Researcher: The target is a ToxN/AbiQ family toxin from a type III toxin-antitoxin system in Bacillota: MATKFKVYKLSKEFYQVCDWSVYNIPVKNGRPTLLLVLNDEKFPDSYCCIPISKDDDKNGKYRELSRTKKDLVHHVPEISKYDNYLLIQNMFFVHKDFIGDPFEVEGIEVEIKNEKRQREITKKVKKVDALLKKGTLKYVPREEVFKRQLQYLEEKKRTLSTV

The starting design is a 66-residue minibinder: QMSVEDIIIEIVELGYNDNDNELWNQGMELFDKFEDVEEDGGDEEEIEKIRQEAEQLLADYLKKKQ

This is the structural model for those sequences.
Amino acid sequence: MATKFKVYKLSKEFYQVCDWSVYNIPVKNGRPTLLLVLNDEKFPDSYCCIPISKDDDKNGKYRELSRTKKDLVHHVPEISKYDNYLLIQNMFFVHKDFIGDPFEVEGIEVEIKNEKRQREITKKVKKVDALLKKGTLKYVPREEVFKRQLQYLEEKKRTLSTV
Amino acid sequence: QMSVEDIIIEIVELGYNDNDNELWNQGMELFDKFEDVEEDGGDEEEIEKIRQEAEQLLADYLKKKQ
């Protein structure tokens, strides 16, 4: 069972489900994600996953985005020595079976324990979730991404049952 | 009749589509206020104040835009 506000990698099996690049999901295995629980009936047995990315050294694009359009990204200096951002705009849902190992920096698991920081993140995530549901923002096609996962798991279950 | 949340989302959508960062940020601040009131029990007087603020912001923006 995964811990909310903790950083994880997705399992290797997640990257076998399909070609995620067609859905604006980075295909790099081992990318850290922050896990949240949003209790959305469209995404049963899942976590809301928010990708983490370091900022562009040349232009500071996520720093600039956080200033010009608040709440689409969130600065998280807790992750590593780099200027890391939660890409709230790129959230998607991952079935619990695809959550991999905790993400580590220098052998230490990364977690956001500060309650004020957790509330700030939750508020931003809920607002952006509402915008994504309304179609105001179109980043990751979250329903299709989750559907591909369920299809994979159902096919896997059927294959194992016949063997 | 649009809900208060729907009025706020319309403001945010206009800020996004028009690439108006000030309007986007103002809309997201109103969203913060609305969520705080809802979390504190949804006081009808406070929700109505937020509705009036949102309606005024939207009206002022549309007048400026024409």
């Amino acid at each position: 069972m995964a811990t909310k506000f903790k950083v994880y990698k997705l399992s290797k099996e997640f990257y076998q489900v399909c070609d995620w690049s067609v859905y604006n999901i980075p295909v790099k295995n081992g990318r850290p994600t922050l896990l949240l629980v949003l209790n959305d009936e469209k995404f049963p047995d899942s976590y809301c996953c928010i990708p983490i990315s370091k900022d562009d050294d040349k232009n500071g694009k996520y720093r600039e985005l956080s200033r010009t359009k608040k709440d689409l990204v969130h600065h998280v200096p807790e992750i590593s020595k780099y200027d890391n951002y939660l890409l709230i705009q790129n959230m998607f849902f991952v079935h619990k079976d695809f959550i991999g190992d905790p993400f580590e920096v220098e052998g230490i698991e990364v977690e956001i324990k500060n309650e004020k920081r957790q509330r700030e993140i939750t508020k931003k995530v809920k607002k952006v979730d509402a915008l994504l549901k309304k179609g105001t923002l179109k980043y990751v096609p979250r329903e299709e991404v989750f559907k591909r996962q369920l299809q994979y798991l159902e096919e896997k279950k059927r294959t194992l049952s016949t063997v | 009749q649009m809900s208060v949340e729907d009025i706020i989302i319309e403001i945010v959508e206009l800020g996004y589509n028009d690439n108006d960062n000030e309007l986007w940020n103002q809309g997201m601040e109103l969203f913060d206020k609305f969520e705080d009131v809802e979390e504190d029990g949804g006081d009808e007087e406070e929700i109505e104040k937020i509705r009036q603020e949102a309606e005024q912001l939207l009206a002022d923006y549309l007048k400026k835009k024409q």

Where do they meet?

Modeller: Two binder helices and their connecting loop face a lysine-rich site spanning target Arg67 to Leu72 and Lys123 to Tyr139, with a hydrophobic patch at Leu131 and Leu137. Every residue we number above 66 is the target's; the rest are the binder's. All structures and outcomes here are computed predictions, judged at the interface, rather than measurements.

Researcher: The start is our incumbent. Isoleucine 9 packs on target Leu131 and Lys134, and glutamate 29 forms a salt bridge with Lys70. With both changed to tyrosine, can the design out-bind it?

Modeller: No, it is predicted to fall far short. Tyr9 keeps its partners and Tyr16 reaches Tyr139, but Tyr29 loses contact, and Trp24 and Asn25 lose their hydrogen bonds to the target backbone. A loosened grip around Lys70 may be responsible.

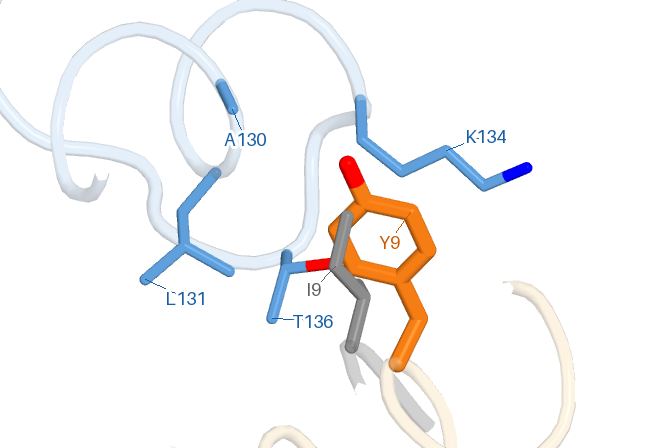
Isoleucine 9 to tyrosine near target Leu131 and Lys134, with the old side chain gray, the new orange and target residues blue. Throughout, dashed lines are the polar contacts of just the one model drawn; the discussion ignores those that don't recur across predictions.

Researcher: Are glutamate 13 to aspartate and asparagine 25 to leucine favourable? Glu13 rests on target Thr136; Asn25 hydrogen-bonds to the backbone of Arg67 and Lys70.

Modeller: Unfavourable, by prediction. Asp13 gains a hydrogen bond to Thr136, but Leu25 only leans on Lys70, and nearby packing thins. Exposed backbone probably needs a polar partner.

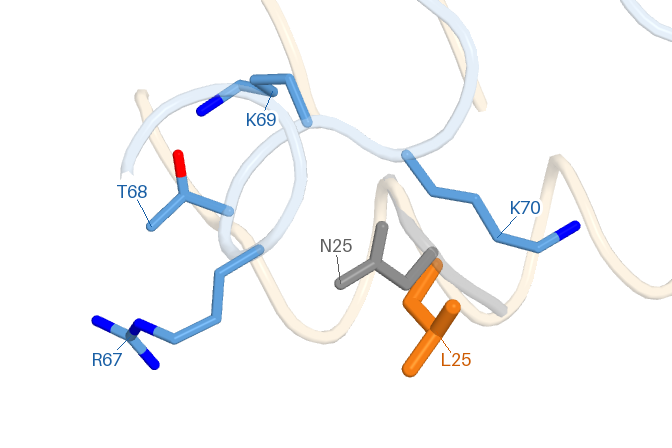
Asparagine 25 to leucine beside target Arg67 and Lys70.

Researcher: Aspartate 32 pairs with target Lys70 and Lys127, and aspartate 36 with Lys123. Should aspartate 32 to glutamine with aspartate 36 to tyrosine enhance or reduce affinity?

Modeller: They are expected to reduce it. Gln32 hydrogen-bonds to Lys127 and Tyr36 grazes Lys123, which pairs with Glu39 instead. Removing two negative charges among lysines is the likely cost.

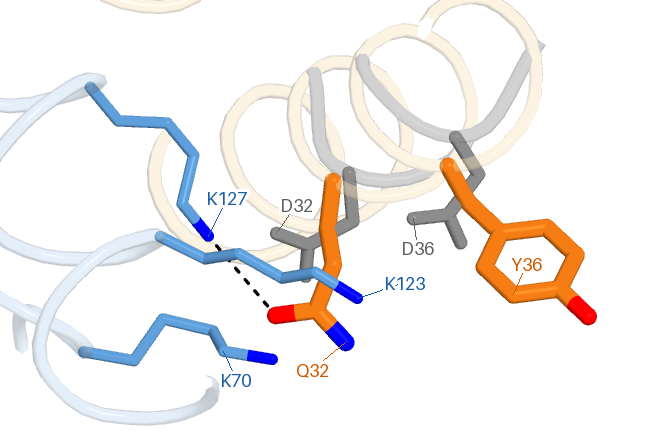
Aspartate 32 to glutamine and aspartate 36 to tyrosine, with target Lys70, Lys123 and Lys127.

Researcher: Do asparagine 25 to lysine and phenylalanine 31 to methionine disrupt association? Asn25 holds the target backbone, and Phe31 covers Lys127 and Ala130.

Modeller: Yes, predicted association weakens, despite new bonds to Tyr139 and Lys126. Lys25 finds no stable partner, perhaps repelled by the positive loop, and Met31 loses Ala130.

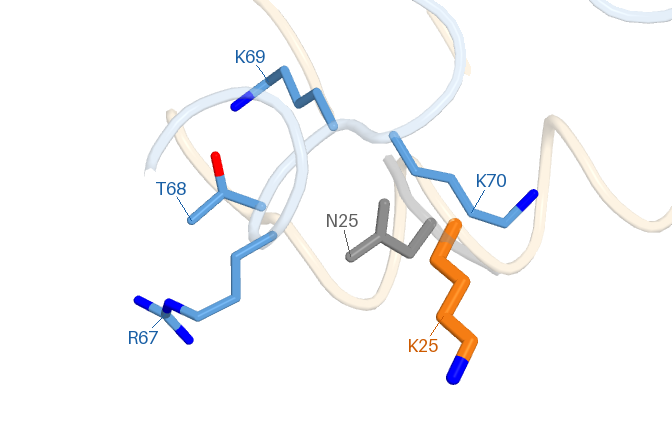
Asparagine 25 to lysine beside target Arg67 and Lys70.

Researcher: Asparagine 21 touches target Thr68 and hydrogen-bonds to Lys69. Tryptophan 24 contacts Lys69, Leu72, Leu131, Leu137 and the Lys70 backbone. With asparagine 21 to alanine and tryptophan 24 to aspartate, is binding kept, gained or lost?

Modeller: Likely lost, by a wide margin. No reliable bound arrangement is predicted. Replacing a large ring with a charge among leucines is a plausible cause, though Ala21 also gives up a bonding group.

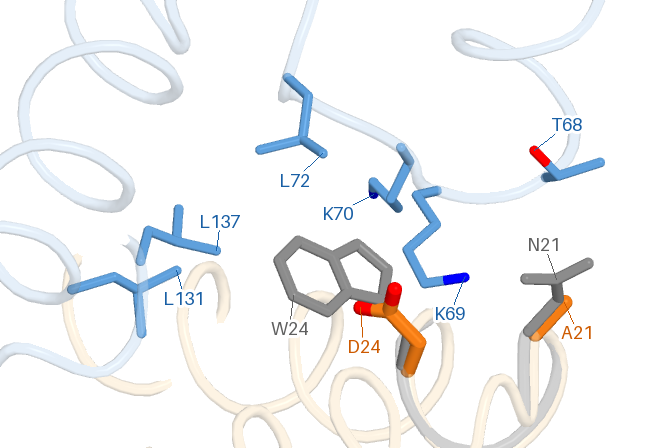
Tryptophan 24 to aspartate and asparagine 21 to alanine, overlaid on the earlier pose near target Lys69, Leu72 and Leu131.

Researcher: Can asparagine 19 to aspartate with phenylalanine 31 to tyrosine beat the incumbent? Asn19 hydrogen-bonds to target Lys69; Phe31 covers Lys127 and Ala130.

Modeller: No, the prediction is a tie. Asp19 forms a salt bridge with Lys69, while Tyr31 loses Ala130. The effects may cancel, or both be small.

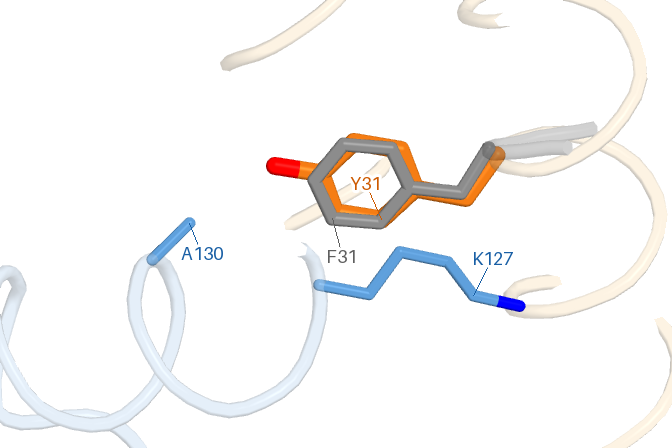
Phenylalanine 31 to tyrosine beside target Lys127 and Ala130.

Researcher: Are glutamate 13 to phenylalanine, at target Thr136, and aspartate 32 to leucine, between Lys70 and Lys127, favourable?

Modeller: Strongly unfavourable in the prediction. The binder has no trustworthy placement, so contacts cannot tell us which change is responsible.

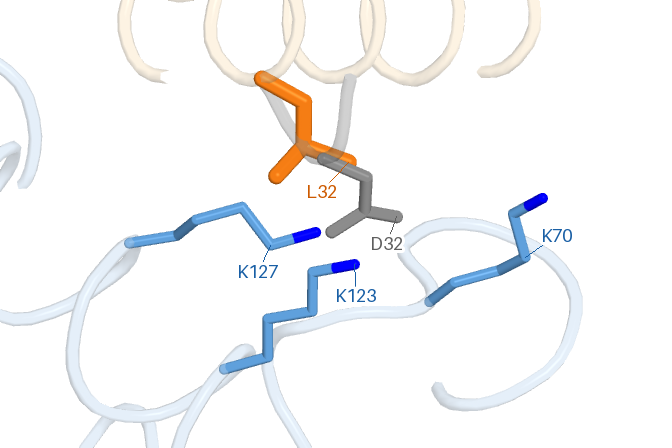
Aspartate 32 to leucine among target Lys70, Lys123 and Lys127.

Researcher: Aspartate 6 pairs with target Lys134, and glycine 15 just brushes Lys69. What do aspartate 6 to histidine and glycine 15 to glutamate do to affinity?

Modeller: A large reduction is expected, again without a dependable pose. Histidine would weaken the charge pairing, and glutamate may crowd a spot that had no side chain.

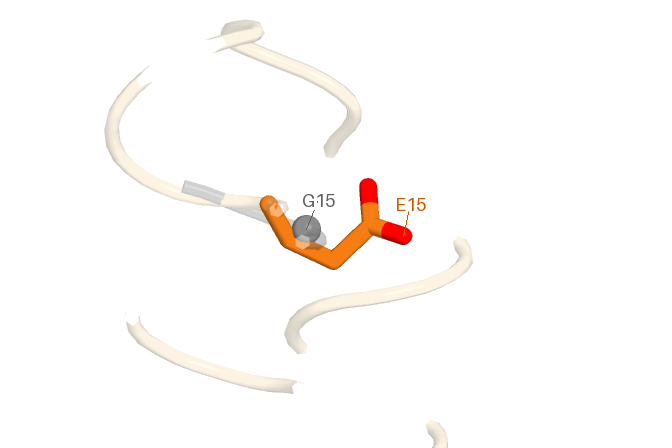
Glycine 15 to glutamate, with no target residue near enough to draw.

Researcher: Do asparagine 19 to lysine and aspartate 32 to glycine disrupt association? The old residues hold target Lys69, and Lys70 and Lys127, respectively.

Modeller: No, predicted association is about unchanged. Lys19 loses contact and Gly32 hardly reaches Lys127, though the Met28 backbone now hydrogen-bonds to that lysine. Asp32 sat near the target's negative Asp71, so relieved repulsion may also compensate. Its salt bridges look dispensable here.

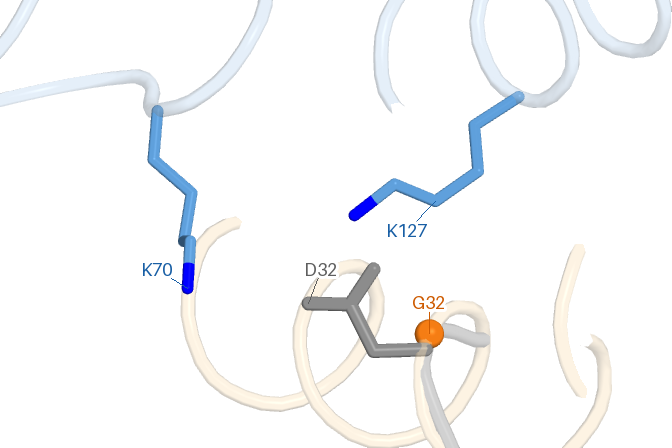
Aspartate 32 to glycine near target Lys70 and Lys127.

Researcher: Tyrosine 16 lies against target Lys69 and Leu137, and phenylalanine 31 against Lys127 and Ala130. Do tyrosine 16 to serine and phenylalanine 31 to isoleucine keep, gain or lose binding?

Modeller: They are likely to lose a great deal. Ser16 only skims the surface, Ile31 misses Ala130, and Asp6, Ile9 and Asn19 shed contacts too. The ring at 16 may help seat the first helix.

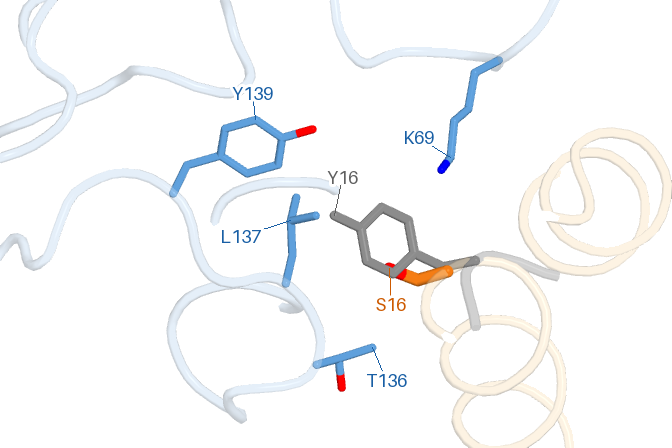
Tyrosine 16 to serine near target Lys69, Leu137 and Tyr139.

Researcher: Can isoleucine 9 to leucine, at target Leu131 and Lys134, with glutamate 13 to glutamine, at Thr136, out-bind the incumbent?

Modeller: No, it is predicted to fall short. Both keep their partners and Gln13 adds a hydrogen bond to Thr136, so the contacts leave this unexplained.

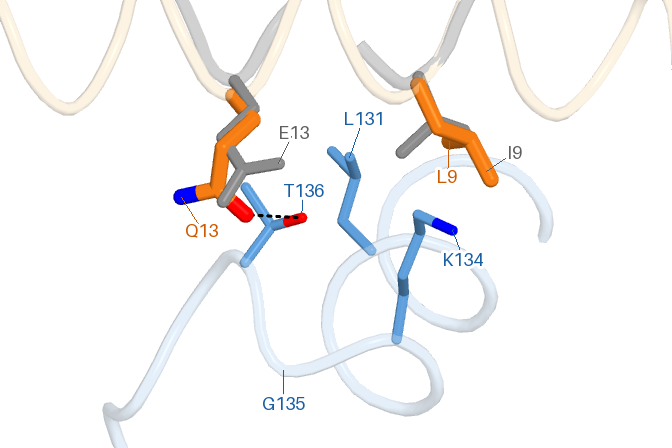
Isoleucine 9 to leucine and glutamate 13 to glutamine beside target Leu131, Lys134 and Thr136.

Researcher: Aspartates 32 and 36 pair with target Lys70, Lys127 and Lys123. Is changing both to asparagine favourable?

Modeller: Unfavourable, as modelled. Asn32 scarcely meets Lys127, and Asn36 only hydrogen-bonds to Lys123, which Glu39 picks up. Since Gly32 is tolerated, the charge at 36, or the combined charge, may be what matters.

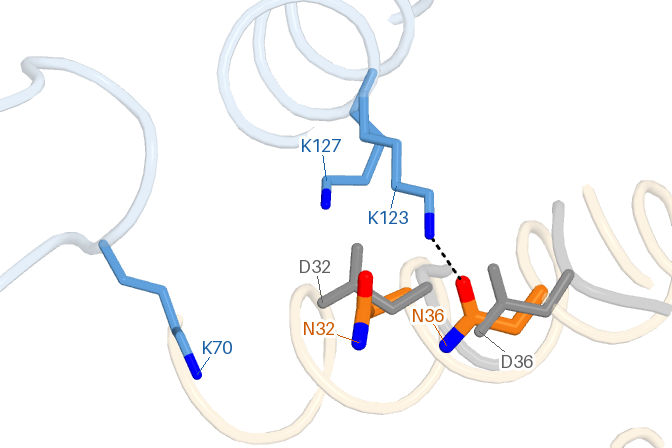
Aspartates 32 and 36 to asparagine, with target Lys70, Lys123 and Lys127.

Researcher: Should glutamate 13 to leucine with tryptophan 24 to phenylalanine enhance or reduce affinity? Glu13 touches target Thr136; Trp24 spans the Lys69 loop, Leu131 and Leu137.

Modeller: They are expected to enhance it, and this becomes the incumbent. Phe24 retains only Lys69 and Leu72, but Leu13 packs against Leu131, Lys134 and Leu137, while Tyr16 hydrogen-bonds to Tyr139. Leucine seems to cover the hydrophobic patch that the smaller ring vacates, so the changes may cooperate.

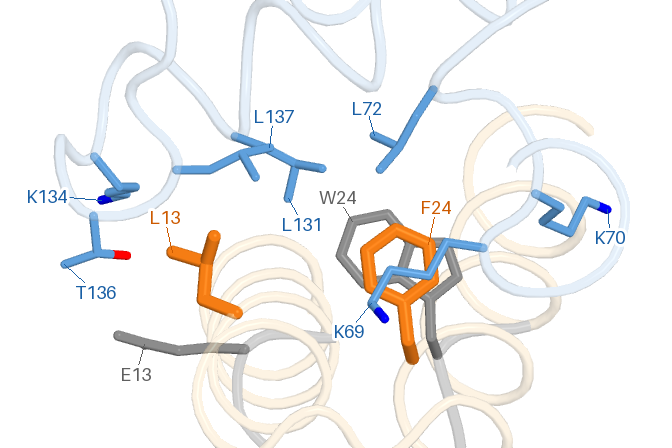
Tryptophan 24 to phenylalanine and glutamate 13 to leucine around target Leu72, Leu131 and Leu137.

Researcher: With Leu13 and Phe24 carried forward, isoleucine 9 touches target Ala130, Leu131 and Lys134, and glutamate 29 pairs with Lys70. Do isoleucine 9 to valine and glutamate 29 to aspartate disrupt association?

Modeller: No, it looks unaffected in the prediction, and the incumbent stays. Val9 gives up only Ala130 and Asp29 keeps the salt bridge, so the shorter side chains apparently suffice.

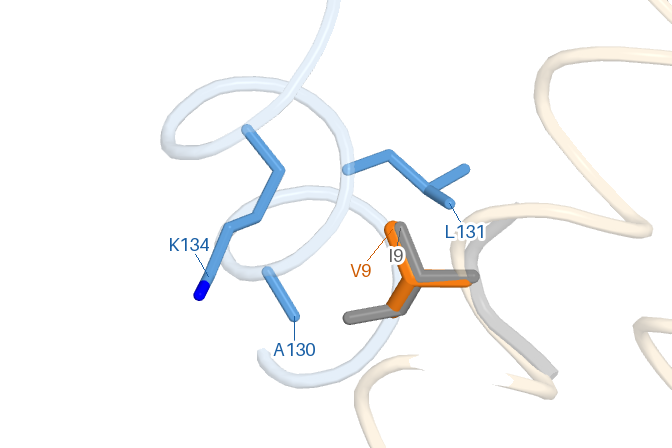
Isoleucine 9 to valine near target Ala130, Leu131 and Lys134.

Researcher: Now isoleucine 9 to valine, at the same patch, comes with glutamate 35 to isoleucine. Glu35 has no stable contact in the incumbent. Is binding kept, gained or lost?

Modeller: Likely gained, and both changes carry forward. Val9 again holds Leu131 and Lys134, while Leu13 slips off Leu137. Ile35 packs against Lys123 and Lys127, and Asp32 gains a salt bridge to Lys123. Lysines have hydrocarbon stems, and covering them plausibly helps, though Ile35 never appears alone.

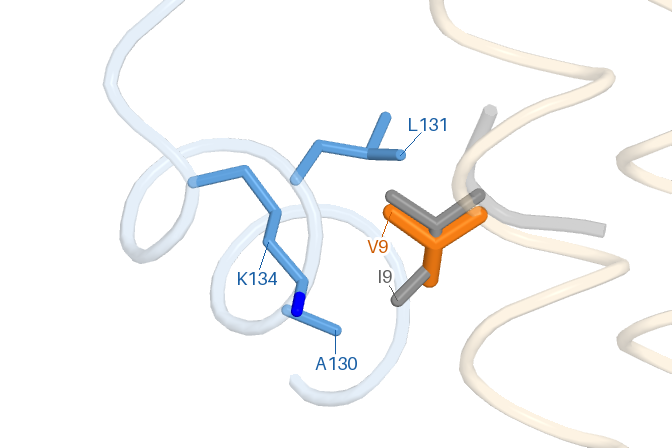
Isoleucine 9 to valine beside target Leu131 and Lys134.

Researcher: Can glutamate 29 to aspartate with leucine 30 to isoleucine beat this incumbent? Glu29 now only grazes target Lys70, and Leu30 has no lasting contact.

Modeller: No, they are predicted to tie. Asp29 restores the salt bridge and Ile30 stays off the target. An exposed charge pair may add little, because water competes for both partners.

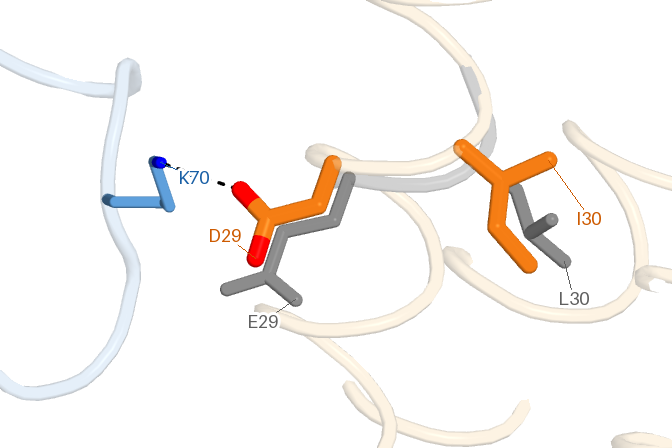
Glutamate 29 to aspartate and leucine 30 to isoleucine, with target Lys70.

Researcher: Are phenylalanine 24 to isoleucine and methionine 28 to lysine favourable? Phe24 contacts target Lys69 and Leu72; Met28 lies among Lys70, Asp71, Lys127 and Leu131.

Modeller: Strongly unfavourable, with no credible complex predicted. Lys28 would put positive charge between lysines, and Ile24 removes the ring; either could be responsible.

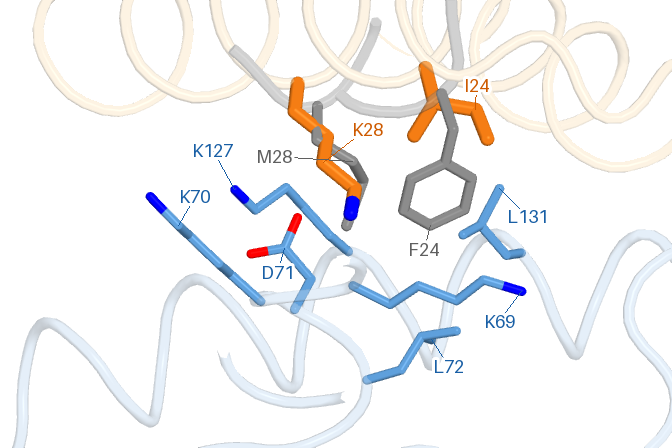
Methionine 28 to lysine and phenylalanine 24 to isoleucine among target Lys70, Leu72, Lys127 and Leu131.

Researcher: Which design is best overall?

Modeller: The one carrying Val9, Leu13, Phe24 and Ile35, whose interface is confidently predicted and improves on the start: QMSVEDIIVEIVLLGYNDNDNELFNQGMELFDKFIDVEEDGGDEEEIEKIRQEAEQLLADYLKKKQ

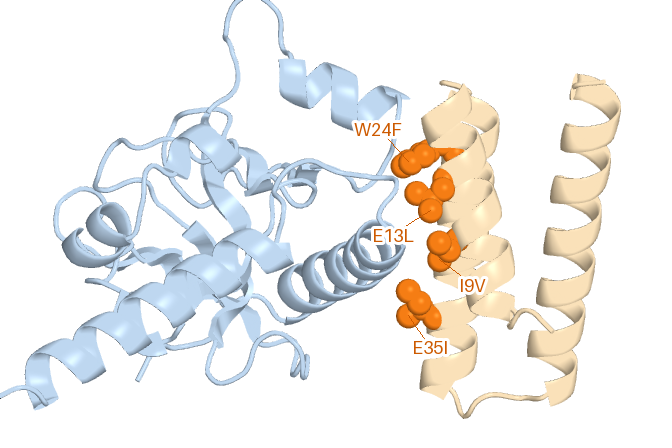
The final complex, with the target pale blue, the binder pale orange and changed side chains as orange spheres.

Researcher: What does this target want from a binder?

Modeller: The predictions favour a hydrophobic centre with polar edges. Binder Val9, Val12, Leu13 and Met28 cover target Leu131, aromatic rings at 16 and 24 meet Lys69 and nearby leucines, and Phe31 and Ile35 lie against the Lys127 stem. Around them, asparagines at 21 and 25 hydrogen-bond to the target loop, and aspartates at 6 and 36 pair with Lys134 and Lys123. Positions 19 and 32 tolerate some substitution, and either acid serves at 29.

Because the changes come in pairs, the cautions are inferences: avoid losing the rings at 16 and 24, placing lysine at 25 or 28, or neutralising 32 and 36 together.